# Side-chain swaps in a nanobody against a bacterial plasmid stabilization system protein

Target, the plasmid stabilization system protein: MAYAIEYSPDAVEHLDAMSARDQRRVLDSVERQLSHEPRVETRNRKPMRPNPLAPWELRIGDLRVYYDVMDAPEAVVQVLAVGIMRRNRIWIGGVEFEL

Starting nanobody (VHH): QVQLVESGGGLVQPGGSLRLSCVASGFTFSDERHVFMGWFRQAPGKEREGLSRIRVGSSIFTSYSDSVKGRFTISRDNAKNTVYLQMNSLKPEDTAVYYCARADRLGKDAPGYDYWGQGTQVTVSS

The site was largely helical, with a strand contributing target I5 to Y7. It combined hydrophobic residues (V12, L15, L27) with acidic ones (E13, D16, D28, E31). In the starting design, the binder's CDR1 loop met target R24, L27 and D28, CDR2 spanned the strand and helices, and CDR3 lay along target L15 to Q23.

All structures and binding outcomes here were predicted computationally, and none was measured. Numbering is sequential along each chain. Each step made one swap in the current lead, the best design up to that point.

## Step 1: F36L

F36L in CDR1 came out far behind the starting design in the prediction. The phenylalanine had rested against target L27, and the leucine variant could not be placed reliably on the target. Leucine may have been too short to replace the ring, but there were no trustworthy new contacts to confirm this.

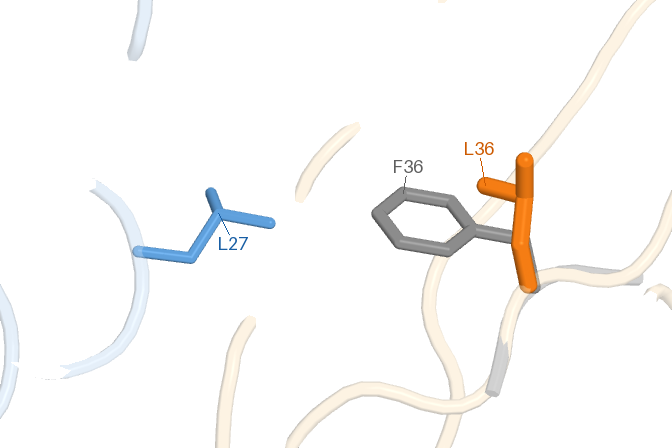
F36L is overlaid on the earlier design's pose near target L27, with the old side chain gray, the new one orange and the target blue. The close-ups each come from a single predicted structure, whose polar contacts are dashed; the text goes by what most predictions agree on, which may be fewer bonds.

## Step 2: H34Y

H34Y, also in CDR1, gave a large predicted loss. The histidine had touched target R24 and hydrogen-bonded to D28. With tyrosine the binding geometry was uncertain, leaving the cause unclear.

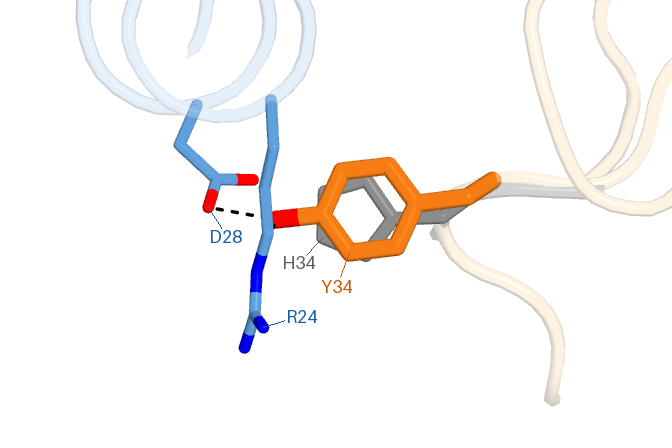
H34Y is shown with target R24 and D28.

## Step 3: G107S

G107S in CDR3 was computed to be strongly favorable and became the current lead. Glycine had made no consistent target contact, and serine only grazed target D16.

The larger changes lay elsewhere. Binder H34 reached target L27, binder F61 reached L15, and binder R105 hydrogen-bonded to the M18 backbone, while binder L106 and K108 stopped packing against Q23 and D16, respectively. Serine is less flexible than glycine, so it may have settled the loop into a better-fitting shape.

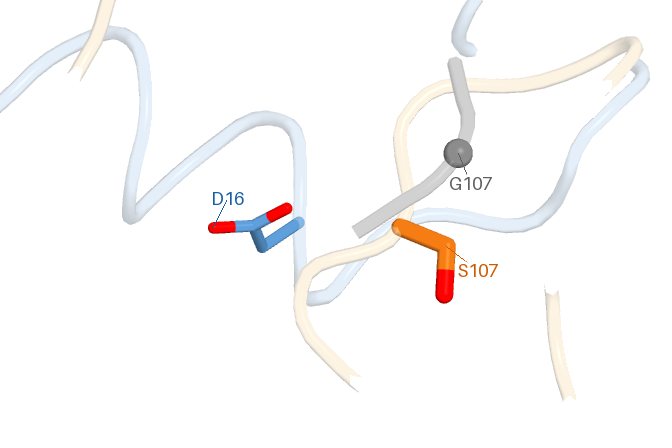
G107S is shown beside target D16.

## Step 4: P111G

P111G in CDR3 was predicted to be neutral and was not kept. Neither residue engaged the target consistently, and proline's rigidity apparently mattered little here.

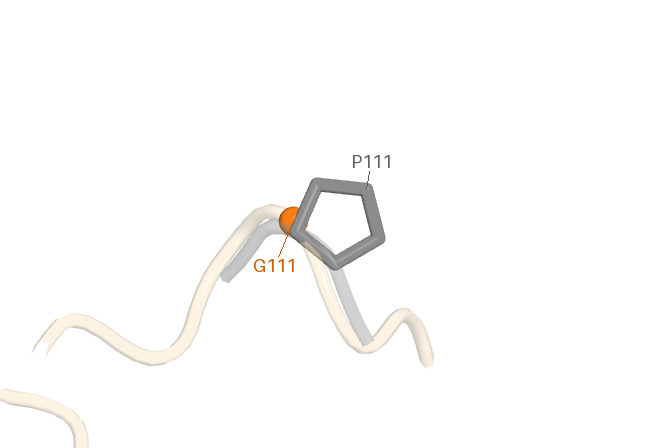
P111G is shown with no target residue close enough to draw.

## Step 5: S107D

The predicted effect of S107D was strongly negative. Serine's light touch on target D16 disappeared, and aspartate found no lasting partner. Binder H34 also lost target L27, binder F61 lost L15, and binder S59 lost its hydrogen bond to E31. A negative charge near D16 plausibly caused repulsion that disturbed the wider interface.

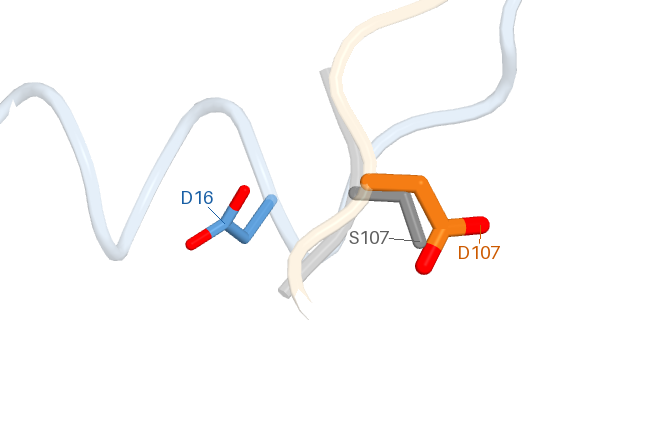
S107D is shown beside target D16.

## Step 6: R33K

R33K in CDR1 came out level in the prediction, so arginine stayed. It had formed a salt bridge with target D28, which lysine only brushed. Retaining a positive charge near this acid may have been enough.

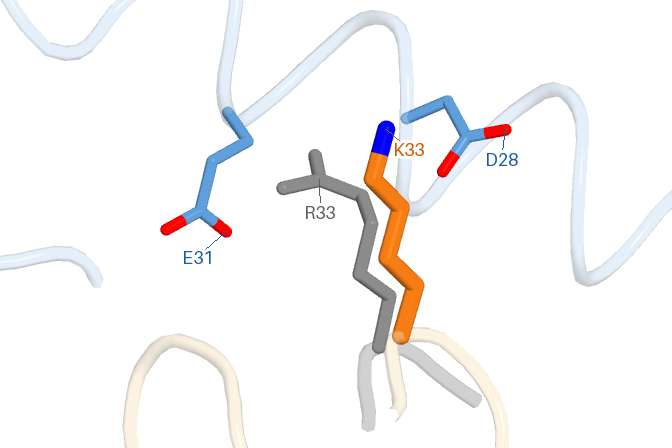
R33K is shown with target D28 and E31.

## Step 7: L106H

L106H in CDR3 was predicted to be deleterious. Leucine had lain against target L15 and D16. Histidine traded that packing for a hydrogen bond to D16, while its backbone still bonded to Q23.

Binder S59, S63 and R105 gained contacts, but binder R53 lost its salt bridge to target D16, and binder H34 and R55 left L27. The new interactions apparently could not make up for the lost packing and charge pairing.

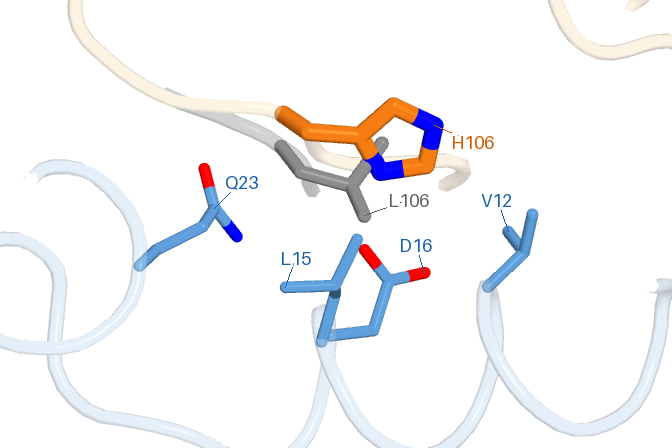
L106H is shown among target V12, L15, D16 and Q23.

## Step 8: R55L

R55L in CDR2 brought a predicted gain and joined G107S in the current lead. Arginine had contacted target L27 and formed a salt bridge with E31, whereas leucine kept only L27. Binder S59 gave up its hydrogen bond to E31, but new packing joined binder H34, S59 and I60 to target D28, Y7 and E6, respectively.

A compact hydrophobic residue may have suited L27 and let its neighbors settle closer. Surface salt bridges often contribute little, because both charges interact well with water when apart.

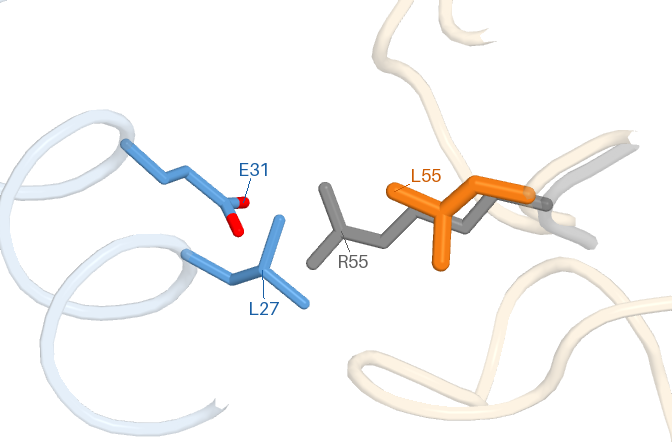
R55L is shown with target L27 and E31.

## Step 9: K108Y

K108Y in CDR3 fell far behind in the prediction. In the current lead, lysine formed a salt bridge with target E13 and lay against D16. Tyrosine merely skimmed D16. Binder L55, S59 and R105 also lost their respective contacts with target L27, Y7 and the M18 backbone. Removing a positive charge from this acidic patch was the likely cost.

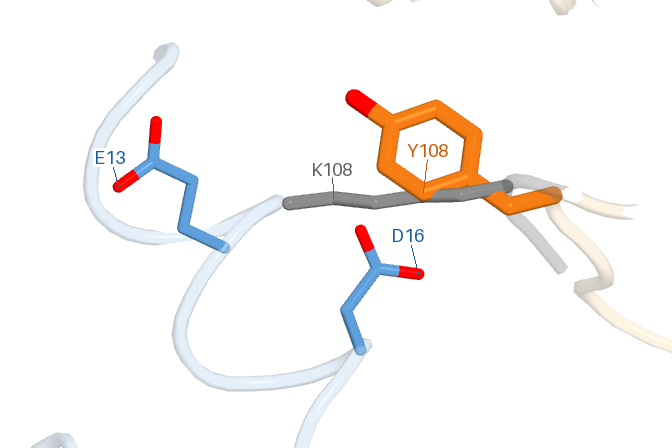
K108Y is shown with target E13 and D16.

## Step 10: T62V

T62V in CDR2 made no appreciable predicted difference and was not carried forward. These similarly shaped residues both had only marginal contact with target V12, suggesting that the threonine hydroxyl mattered little.

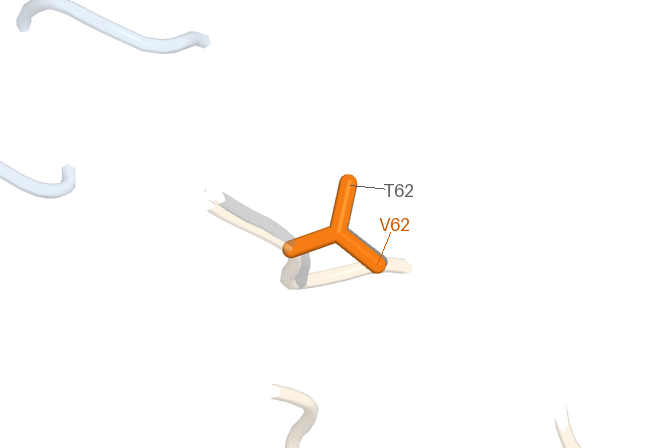
T62V is shown with no target residue close enough to draw.

## Step 11: K108H

K108H was computed to be highly unfavorable. Histidine stayed against target D16 and added a hydrogen bond to it, but the E13 salt bridge was gone. Histidine is mostly uncharged at neutral pH, so this result, like K108Y, pointed to a need for lysine's charge and reach.

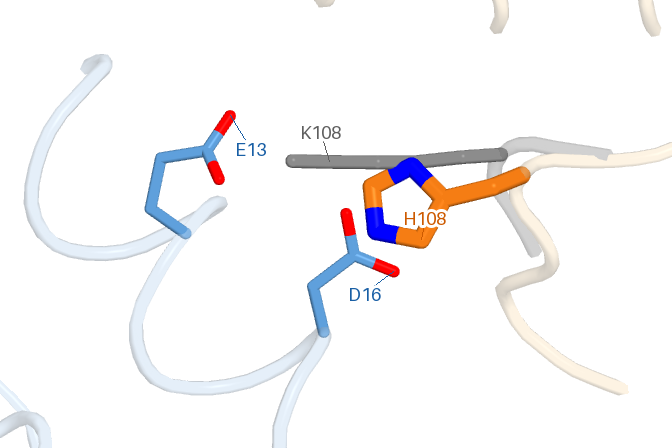
K108H is shown with target E13 and D16.

## Step 12: F61I

F61I in CDR2 came out ahead in the prediction and was added to the current lead. Phenylalanine had touched target Y7, V12, L15 and L27, while isoleucine retained only Y7 and V12. Binder S58 gained a hydrogen bond to target E31, as binder L55 lost L27 and binder S59 lost Y7.

The contacts alone did not explain the gain. One possibility is that β-branched isoleucine favored an extended backbone beside the target strand.

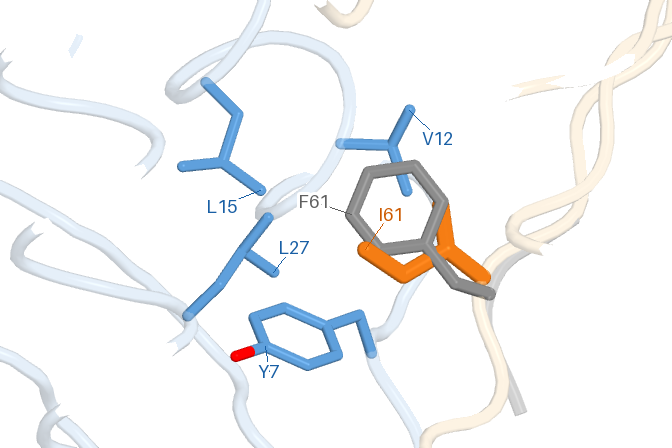
F61I is shown among target Y7, V12, L15 and L27.

## Step 13: L106T

L106T produced a predicted loss. Leucine by now contacted target V12 as well as L15 and D16. Threonine lost V12, kept the other packing and the backbone bond to Q23, and hydrogen-bonded to D16. Binder K108 lost both target E13 and D16, and binder F36 lost L27. As with histidine, a polar group here seemed to engage D16 at the expense of more useful interactions.

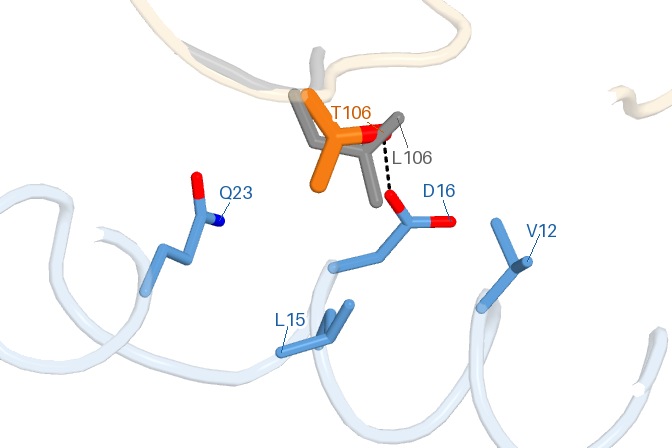
L106T is shown among target V12, L15, D16 and Q23.

## Step 14: H34Y

Applied to the current lead, H34Y was predicted to be neutral, and histidine stayed. Tyrosine preserved the packing against target R24 and D28 and the D28 hydrogen bond, but not the L27 contact. Binder F36 also lost L27, while binder S59 regained target Y7.

The same swap had caused a large predicted loss in step 2. The swaps kept since then may together have made the interface more tolerant, which illustrates how an outcome can depend on the surrounding sequence.

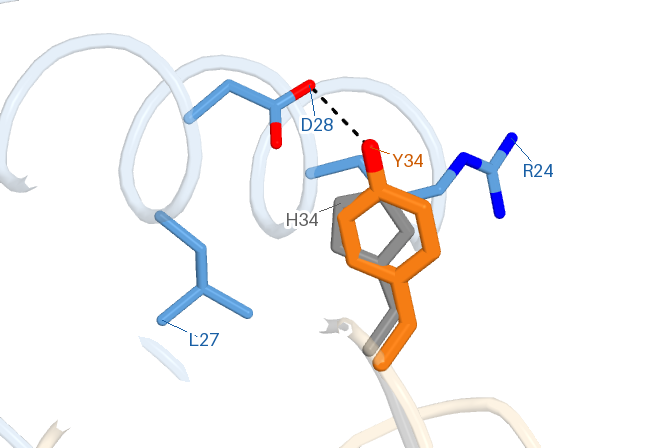
H34Y is shown with target R24, L27 and D28.

## Step 15: R33F

R33F had a negative predicted effect. Arginine's salt bridge to target D28 gave way to a ring resting against E31, and binder S59 gained a hydrogen bond to E31. These additions apparently did not offset the lost charge.

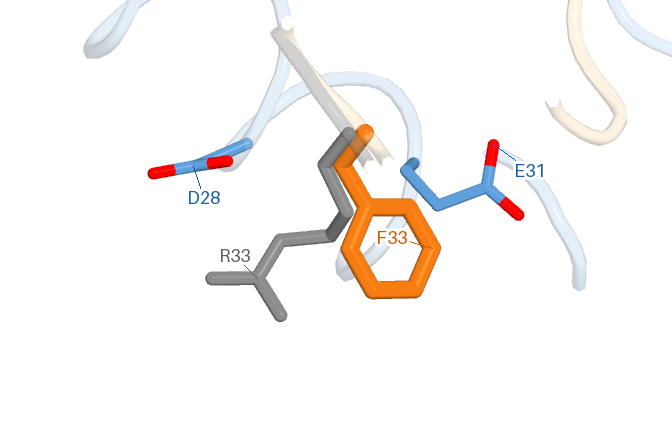
R33F is shown with target D28 and E31.

## Step 16: R33Y

R33Y was computed to be unfavorable. Tyrosine replaced the salt bridge with glancing contacts to target L27 and D28, although binder S59 again bonded to E31. With lysine tolerated and both aromatic residues behind, positive charge seemed to be what mattered at binder position 33.

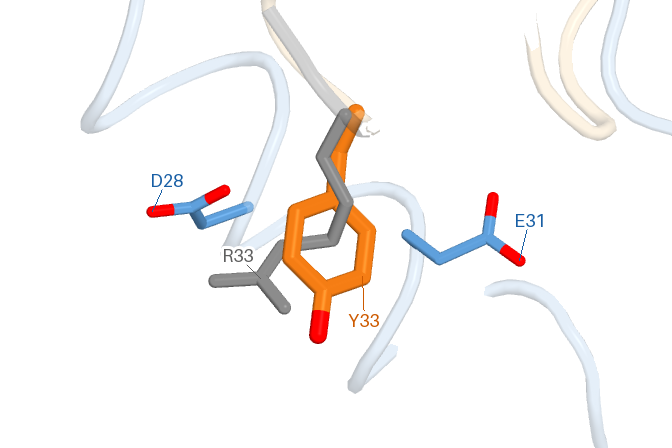
R33Y is shown with target D28 and E31.

## Step 17: P111G

Repeated on the current lead, P111G again came out level in the prediction and was not kept. Neither proline nor glycine held a persistent contact with the target.

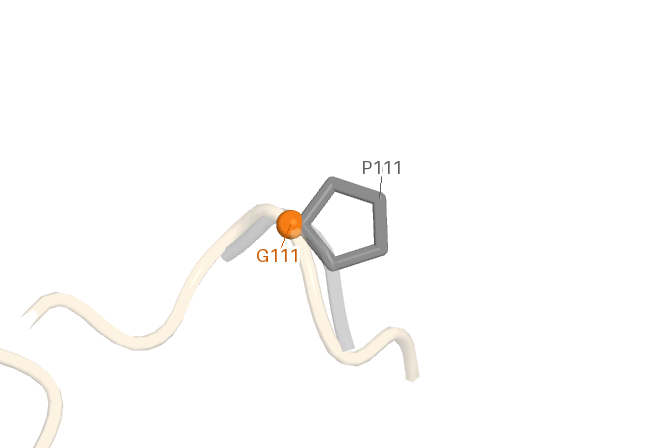
P111G is shown with no target residue close enough to draw.

## The resulting design

The best design combined G107S, R55L and F61I. It came out far ahead of the start in the prediction, with a confidently modelled interface.

Final nanobody: QVQLVESGGGLVQPGGSLRLSCVASGFTFSDERHVFMGWFRQAPGKEREGLSRILVGSSIITSYSDSVKGRFTISRDNAKNTVYLQMNSLKPEDTAVYYCARADRLSKDAPGYDYWGQGTQVTVSS

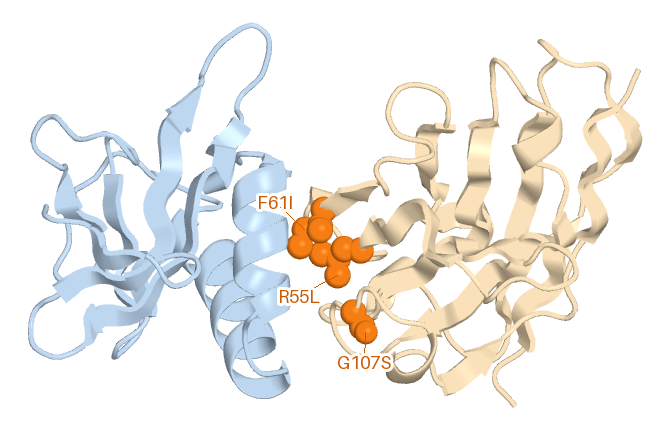
The whole complex shows the target in pale blue and the binder in pale orange, with side chains that differ from the start as orange spheres.

## What this target wants from a binder

The predictions favored positive charges facing several target acids: binder K108 at E13 and D16, and arginine or lysine at binder position 33 near D28. Binder R53 also paired with D16, though it was never varied. Charge was not preferred everywhere, since leucine came out ahead at binder position 55 despite losing the salt bridge to target E31.

For the hydrophobic surface, they favored binder L106 against target V12 and L15, binder I61 against Y7 and V12, and binder F36 against L27. At binder position 107, small, neutral serine was preferred to glycine or aspartate. Hydrogen bonds completed the modelled interface, linking binder H34 to target D28, S58 to E31, R105 to the M18 backbone, and the I60 backbone to that of target I5 and Y7.

The predictions argued against aromatic replacements at binder positions 33 and 108, polar residues at 106, an acid at 107 and shortening F36 to leucine. Tyrosine at 34 was tolerated only in the later design, and the swaps tried at 62 and 111 made little predicted difference.